Single and paired substitutions in a nanobody directed at an SDR family oxidoreductase

The target is an NAD(P)-dependent oxidoreductase of the short-chain dehydrogenase/reductase (SDR) family from Alphaproteobacteria, and the sequence used may represent only one domain of the protein.

Target sequence: MSLFDLTGKVALLTGASKGMGLAMATALADHGATVVISARKQEALDTAAAGINARGKGTAYAVSCNVGDKDQLQALVDKTHALAGPIDIVIGNAGGQSLLRENLKNRR

Starting nanobody (VHH, 119 residues): QVQLVESGGGLVQAGGSLRLSCGASGTTSIIVAAGWYRQASGKQRELVASINGLGRTNYADSVKGRFTISRDNAKNTVYLQMNSLKPEDTAVYYCKALFERGSRYEYYWGQGTQVTVSS

Co-folded model of the target and the binder:
Amino acid sequence: MSLFDLTGKVALLTGASKGMGLAMATALADHGATVVISARKQEALDTAAAGINARGKGTAYAVSCNVGDKDQLQALVDKTHALAGPIDIVIGNAGGQSLLRENLKNRR
Amino acid sequence: QVQLVESGGGLVQAGGSLRLSCGASGTTSIIVAAGWYRQASGKQRELVASINGLGRTNYADSVKGRFTISRDNAKNTVYLQMNSLKPEDTAVYYCKALFERGSRYEYYWGQGTQVTVSS
């Protein structure tokens, strides 16, 4: 449905390879968002991103990250900017939400 | 192994134009995002232009309206068109590109190409 159009919006979601995180990422992409999904396990992320992209409504990128590791979290934010641009929406489904918010404040 | 190779640098008169190219070899992966950086003698390397995974471009204020970044996915190559060149543009120009291999995204740097703009 197109009642809520997120075309041009960029979302970064952690803990998003399965469960509620994946459901939220899928819903955002279905409304036109570009979503960057992150989790620790590469194989689950690959499957999740492929599923979102196959729906043809938005775009998904999979970037693995341990959100408890500040360097990996910084790399996640940097890669998100390189792939999609400034982040509009952040959804943290795992620990490290304080570090993620701190990194995003430094970028906007 | 992935290699990025810059070309198109050289000596040019102020007001002239150059087109830099940055080609990728050693991979079947396509460049998904890229940027051009420059480093003048005695200065820190600075971002000049970038193109993201969605094709959106950004430029340093000092080059807006004069430089254009573009990408040719068929050739796996990134370009920097530099018009209205000034002596202040003299620098070594570096390509930095982000590649996708599976869900892993890795940056690579080129070796640099010298651009010299004479007055």

The site centres on a helical stretch of the target that includes Asp78, Lys79, His81, Ala82, Leu83 and Ala84, followed by the loop residue Gly85. It extends over the strand residues Thr34, Tyr61, Ala62 and Val63 and the loop residues Gly8 and Ser64, and reaches Gln42 and Asp46 on another helix. Residues are numbered sequentially along each chain, without an antibody numbering scheme.

All structures and effects described here are predicted by computation, and none has been checked by experiment. Each mutant is made from the current lead, meaning the best design up to that point, and is compared with it. Every edit is in the nanobody.

1. The Gly53Asn edit alters a CDR2 residue whose backbone forms hydrogen bonds with the backbone of target Ala82 and Leu83. It is predicted to be harmful, and the starting design remains the current lead. The mutant has no reliable modelled pose, so its contacts cannot be described. Glycine allows a very close approach between main chains, and an added side chain probably interferes with this.

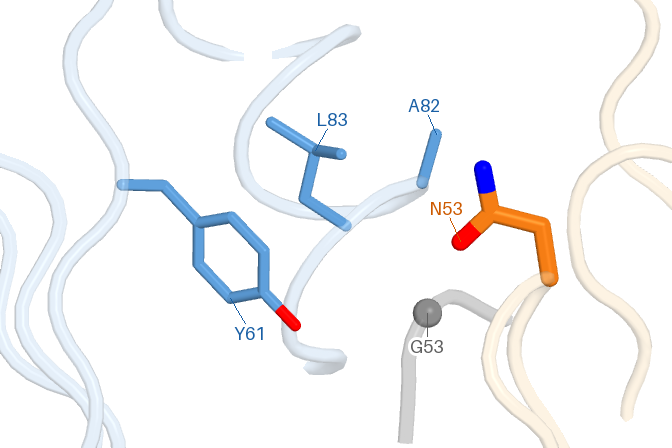
Gly53Asn is shown beside target Tyr61, Ala82 and Leu83, with the old side chain in gray, the new one in orange and target residues in blue. Dashes in these pictures mark polar contacts in a single prediction; a bond that most other predictions lack is treated as absent in the text.

2. Asn52Asp changes the neighbouring CDR2 residue, which only grazes the target from His81 to Gly85. This mutant is expected to be a weaker binder, and it cannot be placed on the target with confidence. One possible reason is that the end of a helix presents backbone carbonyls, which suit an amide that can donate hydrogen bonds better than a negatively charged carboxylate.

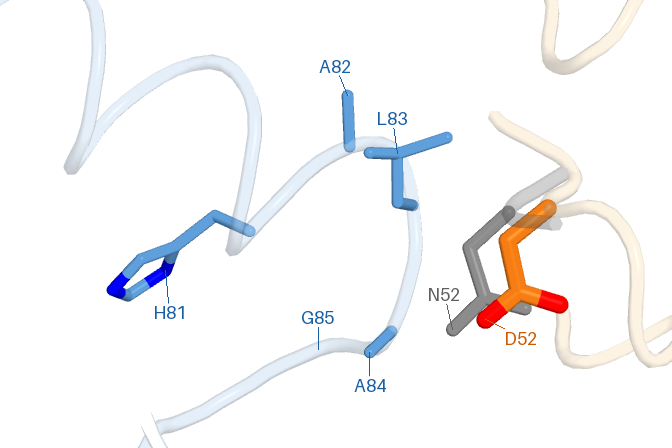
Asn52Asp is overlaid on the earlier design's pose, next to target His81, Ala82, Leu83, Ala84 and Gly85.

3. Tyr105Ile replaces a CDR3 residue that rests against target Tyr61, Val63 and Leu83 and makes a backbone hydrogen bond to Lys79. The prediction is that the edit is harmful. No dependable binding arrangement emerges. Isoleucine is hydrophobic, but it is short and branched, and it may be unable to span the surface between strand and helix as a flat ring does.

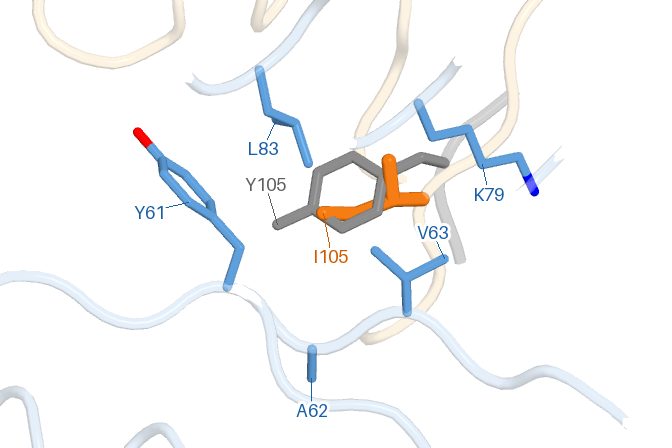
Tyr105Ile is shown with target Tyr61, Ala62, Val63, Lys79 and Leu83.

4. Leu98Thr and Ser103Asp are introduced together in CDR3. Leu98 lies against target Leu83, while Ser103 touches and hydrogen-bonds to Asp46 and also bonds to Gln42 through its backbone. A weaker binder is expected, and the position of the mutant on the target is uncertain. Threonine offers less nonpolar surface than leucine, and aspartate brings a negative charge toward Asp46, but this mutant cannot separate the two effects.

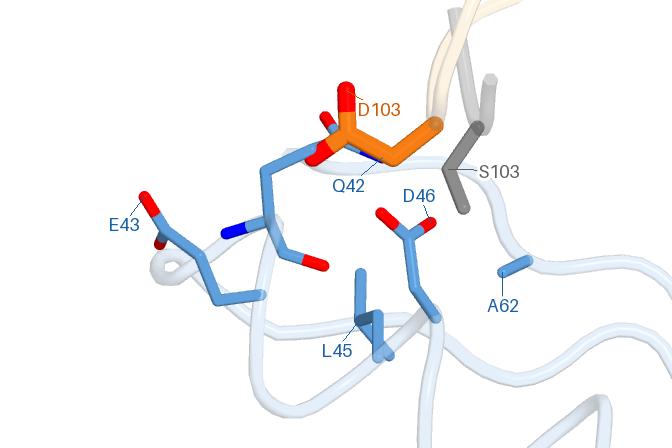
Ser103Asp, one edit of the pair, is overlaid on the earlier design's pose near target Gln42, Glu43, Leu45, Asp46 and Ala62.

5. Ser103Asp is next made alone, at the same serine that bonds to target Gln42 and Asp46. By itself it is predicted to be harmful, again without a trustworthy pose. The likely cause is that a hydrogen-bond donor for Asp46 becomes a group that repels it. The effect of Leu98Thr alone remains unknown.

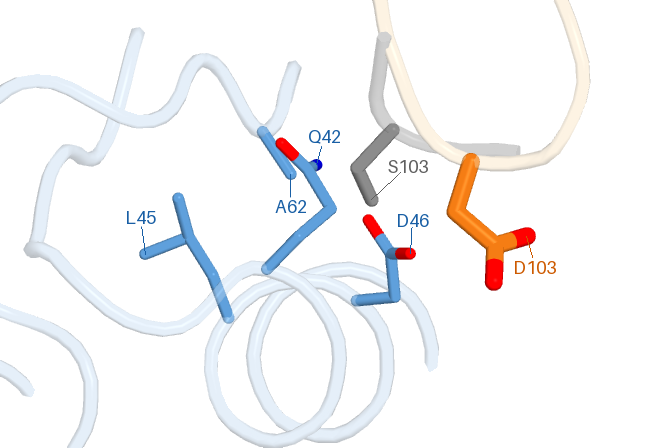
Ser103Asp is shown with target Gln42, Leu45, Asp46 and Ala62.

6. Ala33Ser adds a hydroxyl to a CDR1 residue that sits against target Ala82. The result is expected to be a weaker binder than the current lead, and its docking is unresolved. Contact between two alanines is small and nonpolar, so a hydroxyl there may lose water without finding a partner.

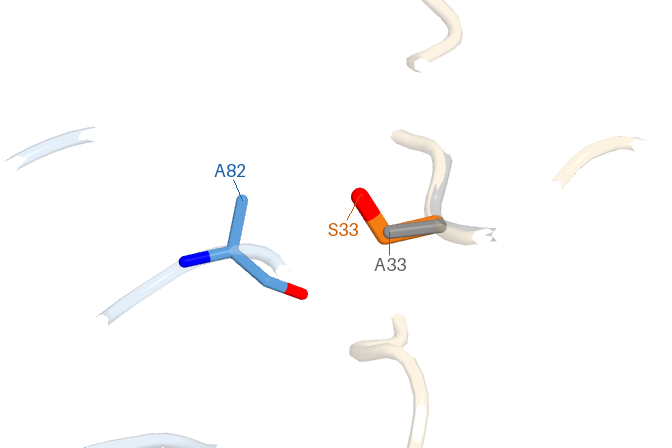
Ala33Ser is shown opposite target Ala82.

7. Val32Tyr in CDR1 is combined with Asn52His in CDR2. Val32 makes only glancing contact with target Leu83, as Asn52 does with the stretch from His81 to Gly85. Together the edits are predicted to be harmful, so the starting design is still the current lead. No well-defined complex is obtained. Both new side chains are larger and could crowd the end of the helix, although neither can be singled out.

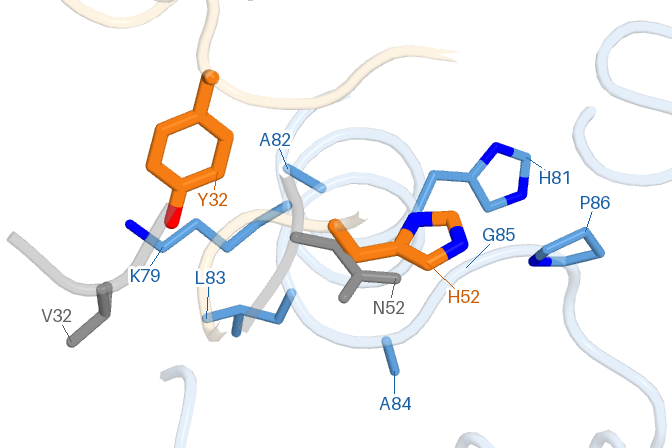
Val32Tyr and Asn52His are shown with target Lys79 and the stretch from His81 to Pro86.

8. Glu106Tyr and Tyr107Phe change adjacent CDR3 residues. Glu106 has no persistent contact with the target, and Tyr107 leans on Lys79. This mutant is expected to be a much stronger binder and becomes the current lead, with both edits carried forward. Tyr106 also stays clear of the target, whereas Phe107 packs against Asp78, Lys79 and Ala82. Without a hydroxyl, the ring may settle more fully onto the nonpolar parts of the helix face, but the gain cannot be assigned to either edit from this pair alone.

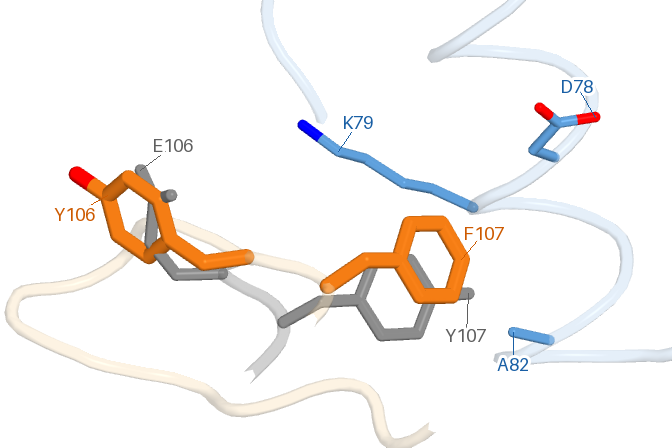
Glu106Tyr and Tyr107Phe are shown with target Asp78, Lys79 and Ala82.

9. Phe107Arg replaces the ring that now covers target Asp78, Lys79 and Ala82. It is predicted to be very harmful, and the mutant no longer adopts a confident binding mode. Arginine could in principle pair with Asp78, but it gives up the nonpolar ring and brings a positive charge near Lys79, either of which may account for the loss.

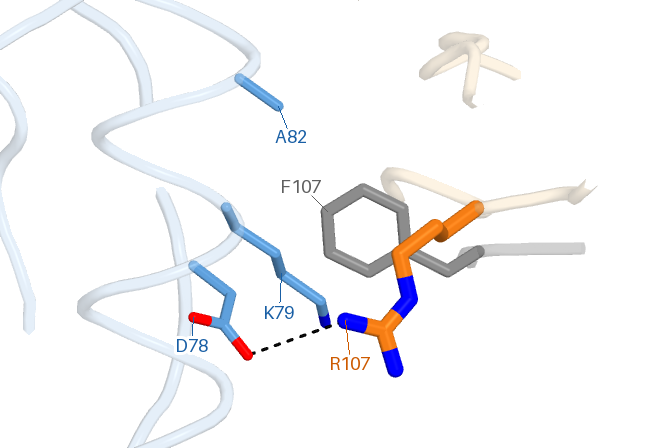
Phe107Arg is shown with target Asp78, Lys79 and Ala82.

10. Tyr105Trp enlarges a residue that, in the current lead, packs against target Val63, Lys79 and Leu83 and bonds to Lys79 through its backbone. The mutant is expected to be a weaker binder. Trp105 keeps the contacts with Lys79 and Leu83, touches Tyr61 and hydrogen-bonds to the backbone of Ala62, but it loses Val63. The larger ring apparently sits differently, and its new interactions do not seem to make up for the fit of tyrosine.

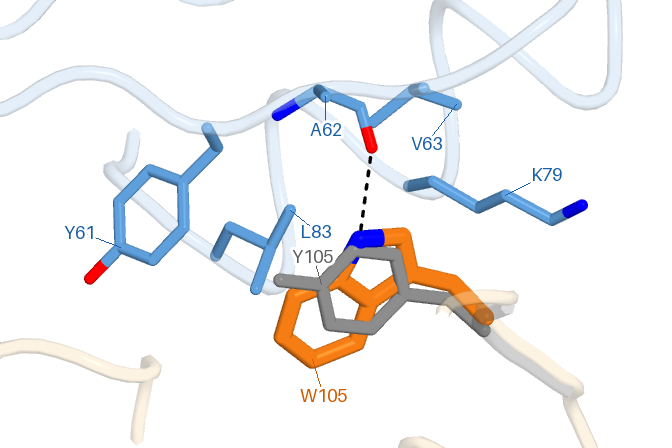
Tyr105Trp is shown with target Tyr61, Ala62, Val63, Lys79 and Leu83.

11. Glu100Gln removes a negative charge from a CDR3 residue that makes no lasting contact with the target. The edit is predicted to be helpful and is kept in the current lead. Gln100 makes no steady contact either, and the backbone hydrogen bond from nanobody Ser103 to target Gln42 is lost. The contacts do not explain the gain, which might arise from the charge or conformation of the loop.

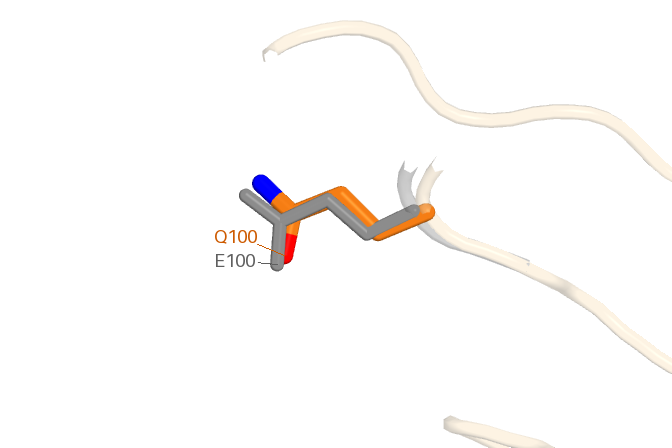
Glu100Gln is shown with no target residue near enough to be drawn.

12. Gly53Thr places a branched side chain on the CDR2 residue that pairs with the backbone of target Ala82 and Leu83. A weaker binder is expected. Thr53 touches Leu83 and hydrogen-bonds to its backbone, but the original main-chain pairing disappears, and nanobody Leu54 loses both its backbone bond to Leu83 and its packing against Ala84. Elsewhere, nanobody Lys96 gains a salt bridge with target Asp78, and Ser103 regains its bond to Gln42. These additions apparently do not compensate for the displacement of CDR2.

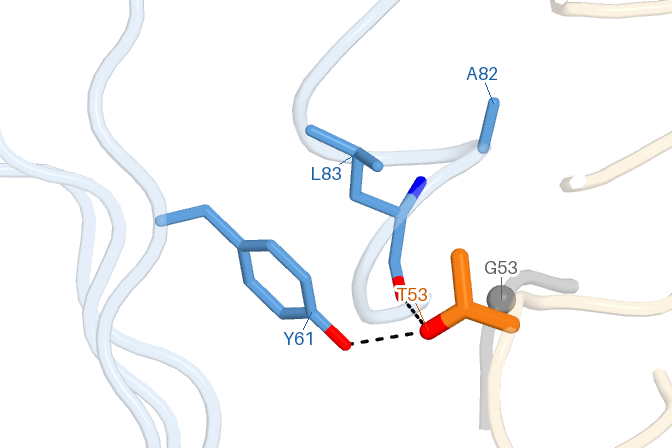
Gly53Thr is shown with target Tyr61, Ala82 and Leu83.

13. Phe99Val shrinks a CDR3 residue that does not consistently touch the target. This mutant is expected to be a stronger binder, and it takes over as the current lead. Val99 likewise makes no stable contact, but the adjacent Leu98 now also packs against target Lys79. The effect is probably indirect, perhaps through a change in how the loop presents Leu98.

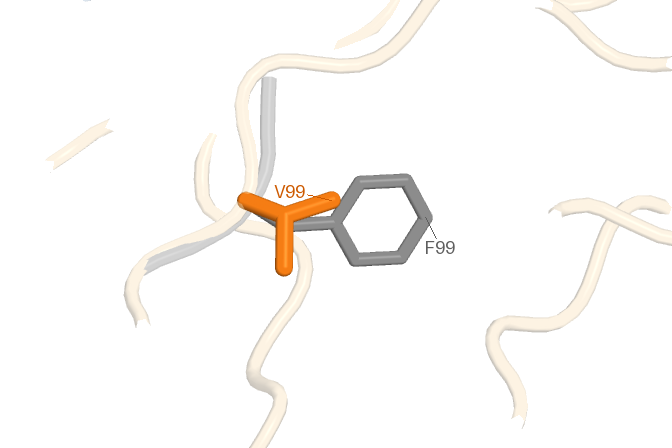
Phe99Val is shown with no target residue close enough to appear.

14. Phe107Tyr restores the starting residue in place of the ring that lies on target Asp78, Lys79 and Ala82. The edit is predicted to be strongly harmful. Tyr107 hydrogen-bonds to the backbone of Asp78, but the packing made by phenylalanine is gone, and nanobody Leu98 loses its contact with Ala82. Satisfying the hydroxyl seems to pull the ring out of position. Because Tyr106 is retained, this mutant isolates position 107 and suggests that Tyr107Phe supplies much of the gain in mutant 8.

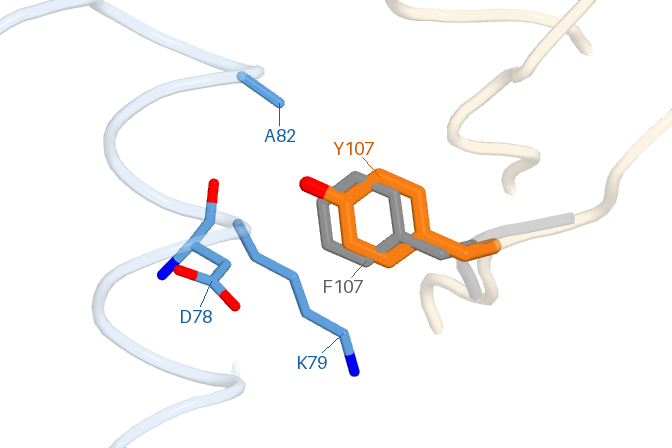
Phe107Tyr is shown with target Asp78, Lys79 and Ala82.

15. Ser103Asp is made in the current lead, where the serine hydrogen-bonds to target Asp46. Here too the edit is predicted to be harmful. Asp103 lies against Asp46, placing two negative charges close together without the hydrogen bond, and nanobody Arg104 loses its bond to target Ser64. This arrangement supports the repulsion proposed for mutant 5.

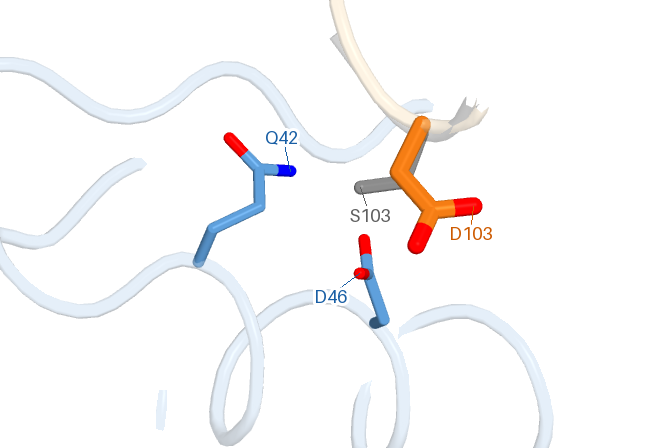
Ser103Asp is shown with target Gln42 and Asp46.

16. Leu54His in CDR2 is paired with Tyr105Asp in CDR3. Leu54 makes a main-chain hydrogen bond with target Leu83 and rests on Ala84, while Tyr105 covers Val63 and Leu83 and bonds to Lys79 through its backbone. The mutant is expected to be a far weaker binder. His54 moves to target Thr34, Thr59 and Tyr61, hydrogen-bonding to Thr34, and Asp105 keeps only the backbone bond. The contact of nanobody Leu98 with Ala82 and the bond from Ser103 to Asp46 are also lost. Both edits remove nonpolar packing, and either or both may be responsible.

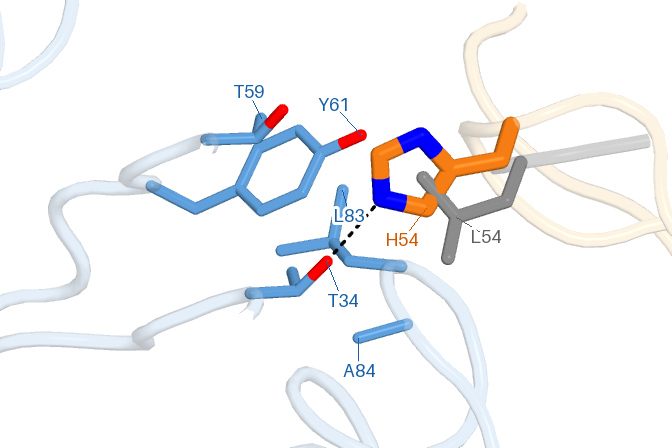
Leu54His, one edit of the pair, is shown with target Thr34, Thr59, Tyr61, Leu83 and Ala84.

17. Tyr105Gln alone replaces the residue that packs against target Val63 and Leu83 and bonds to Lys79. It is predicted to be very harmful. Gln105 retains the backbone bond to Lys79 and adds a hydrogen bond to the backbone of Ala62, and nanobody Leu54 gains contact with Tyr61, but position 105 no longer packs against Val63 or Leu83. As with tryptophan, a bond to Ala62 appears to be a poor substitute for the fit of the tyrosine ring.

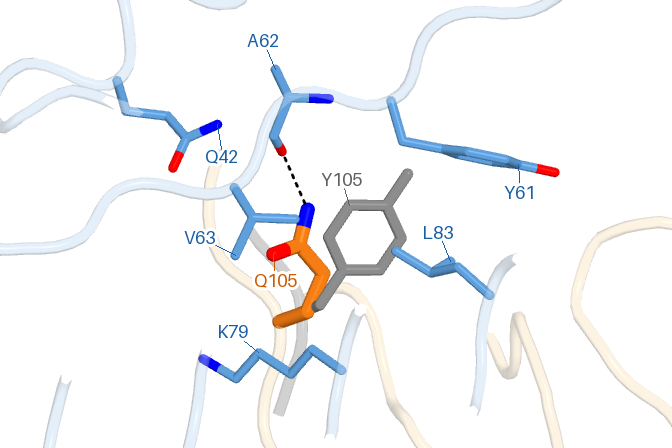
Tyr105Gln is shown with target Gln42, Tyr61, Ala62, Val63, Lys79 and Leu83.

18. Gly53Ser and Ser103Val alter, respectively, the backbone partner of target Ala82 and Leu83 and the hydrogen-bond partner of Asp46. A much weaker binder is expected. Ser53 keeps the main-chain bond with Ala82, and it touches Leu83 and bonds to its backbone, while Val103 touches Asp46 but cannot hydrogen-bond through its side chain. Nanobody Leu54 loses its backbone bond to Leu83, Arg104 its bond to Ser64, and Tyr105 its contact with Val63. Both loops appear disturbed, and the share due to each edit is unknown.

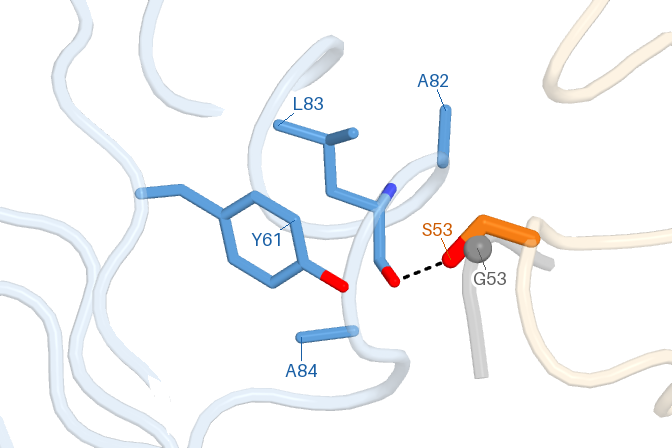
Gly53Ser, one edit of the pair, is shown with target Tyr61, Ala82, Leu83 and Ala84.

19. Gly53Asp is combined with Phe107Ile. The glycine pairs with the backbone of target Ala82 and Leu83, and the phenylalanine spans Asp78, Lys79 and Ala82. The combination is predicted to be strongly harmful, leaving the current lead unchanged. Asp53 hydrogen-bonds to Tyr61 and touches Tyr61 and Leu83, but keeps its main-chain bond only with Leu83. Nanobody Asn52 gains contact with Leu83, whereas Leu54 loses its hold on Leu83 and Ala84, and Ile107 reaches only Lys79. A shifted CDR2 and reduced coverage of the helix are both plausible causes.

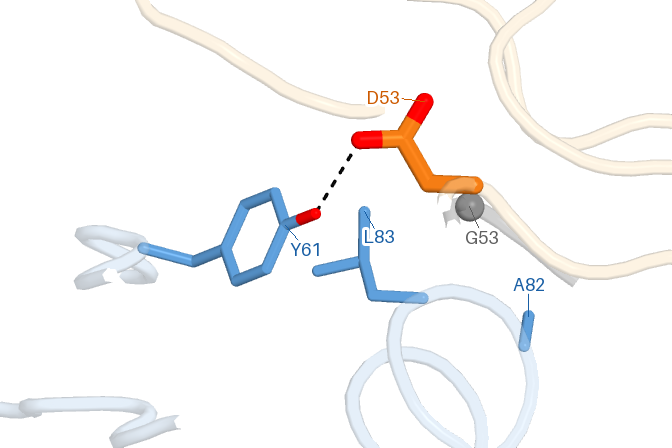
Gly53Asp, one edit of the pair, is shown with target Tyr61, Ala82 and Leu83.

The best design overall is mutant 13, which carries Phe99Val, Glu100Gln, Glu106Tyr and Tyr107Phe, all in CDR3. It is expected to be a much stronger binder than the starting design, and its interface is modelled with confidence.

Final sequence: QVQLVESGGGLVQAGGSLRLSCGASGTTSIIVAAGWYRQASGKQRELVASINGLGRTNYADSVKGRFTISRDNAKNTVYLQMNSLKPEDTAVYYCKALVQRGSRYYFYWGQGTQVTVSS

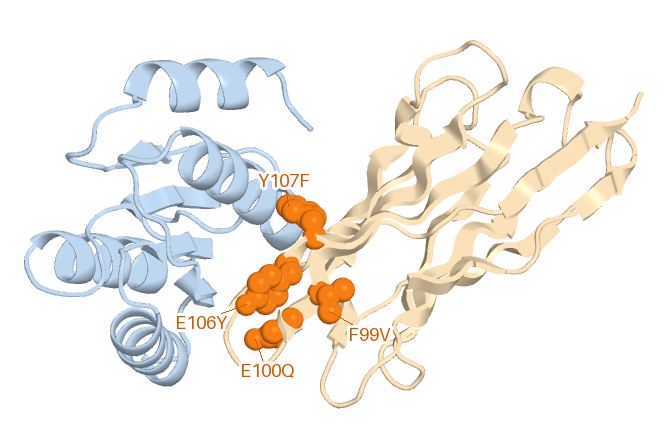
The final complex is shown with the target in pale blue, the nanobody in pale orange and the side chains that differ from the start as orange spheres.

The predictions favor a binder that covers the target helix from Asp78 to Ala84 with nonpolar side chains and pairs with the backbone at its end. In CDR3, position 107 is best served by phenylalanine, which lies across target Asp78, Lys79 and Ala82 and is strongly preferred to tyrosine or arginine. Position 105 favors tyrosine against Val63 and Leu83 over isoleucine, tryptophan or glutamine. Leu98 adds packing on Lys79, Ala82 and Leu83, although it is never changed alone. At the edge of the site, position 103 favors a small neutral hydrogen-bond donor for Asp46, and nanobody Arg104 touches Gln42 and bonds to Ser64.

In CDR2, the predictions favor glycine at position 53, which appears to let it and Leu54 pair with the target backbone while Leu54 rests on Ala84. Asn52, which bonds to the backbone of Ala84 in the final design, is preferred to aspartate, and in CDR1 Ala33 is preferred to serine opposite Ala82. Away from the contact surface, Val99 and Gln100 are favored for reasons that remain uncertain, and Tyr106 is retained without evidence of a benefit of its own. The changes to avoid, according to the predictions, are a side chain at position 53, a negative charge facing Asp46, and polar groups that gain a hydrogen bond at the expense of close nonpolar packing.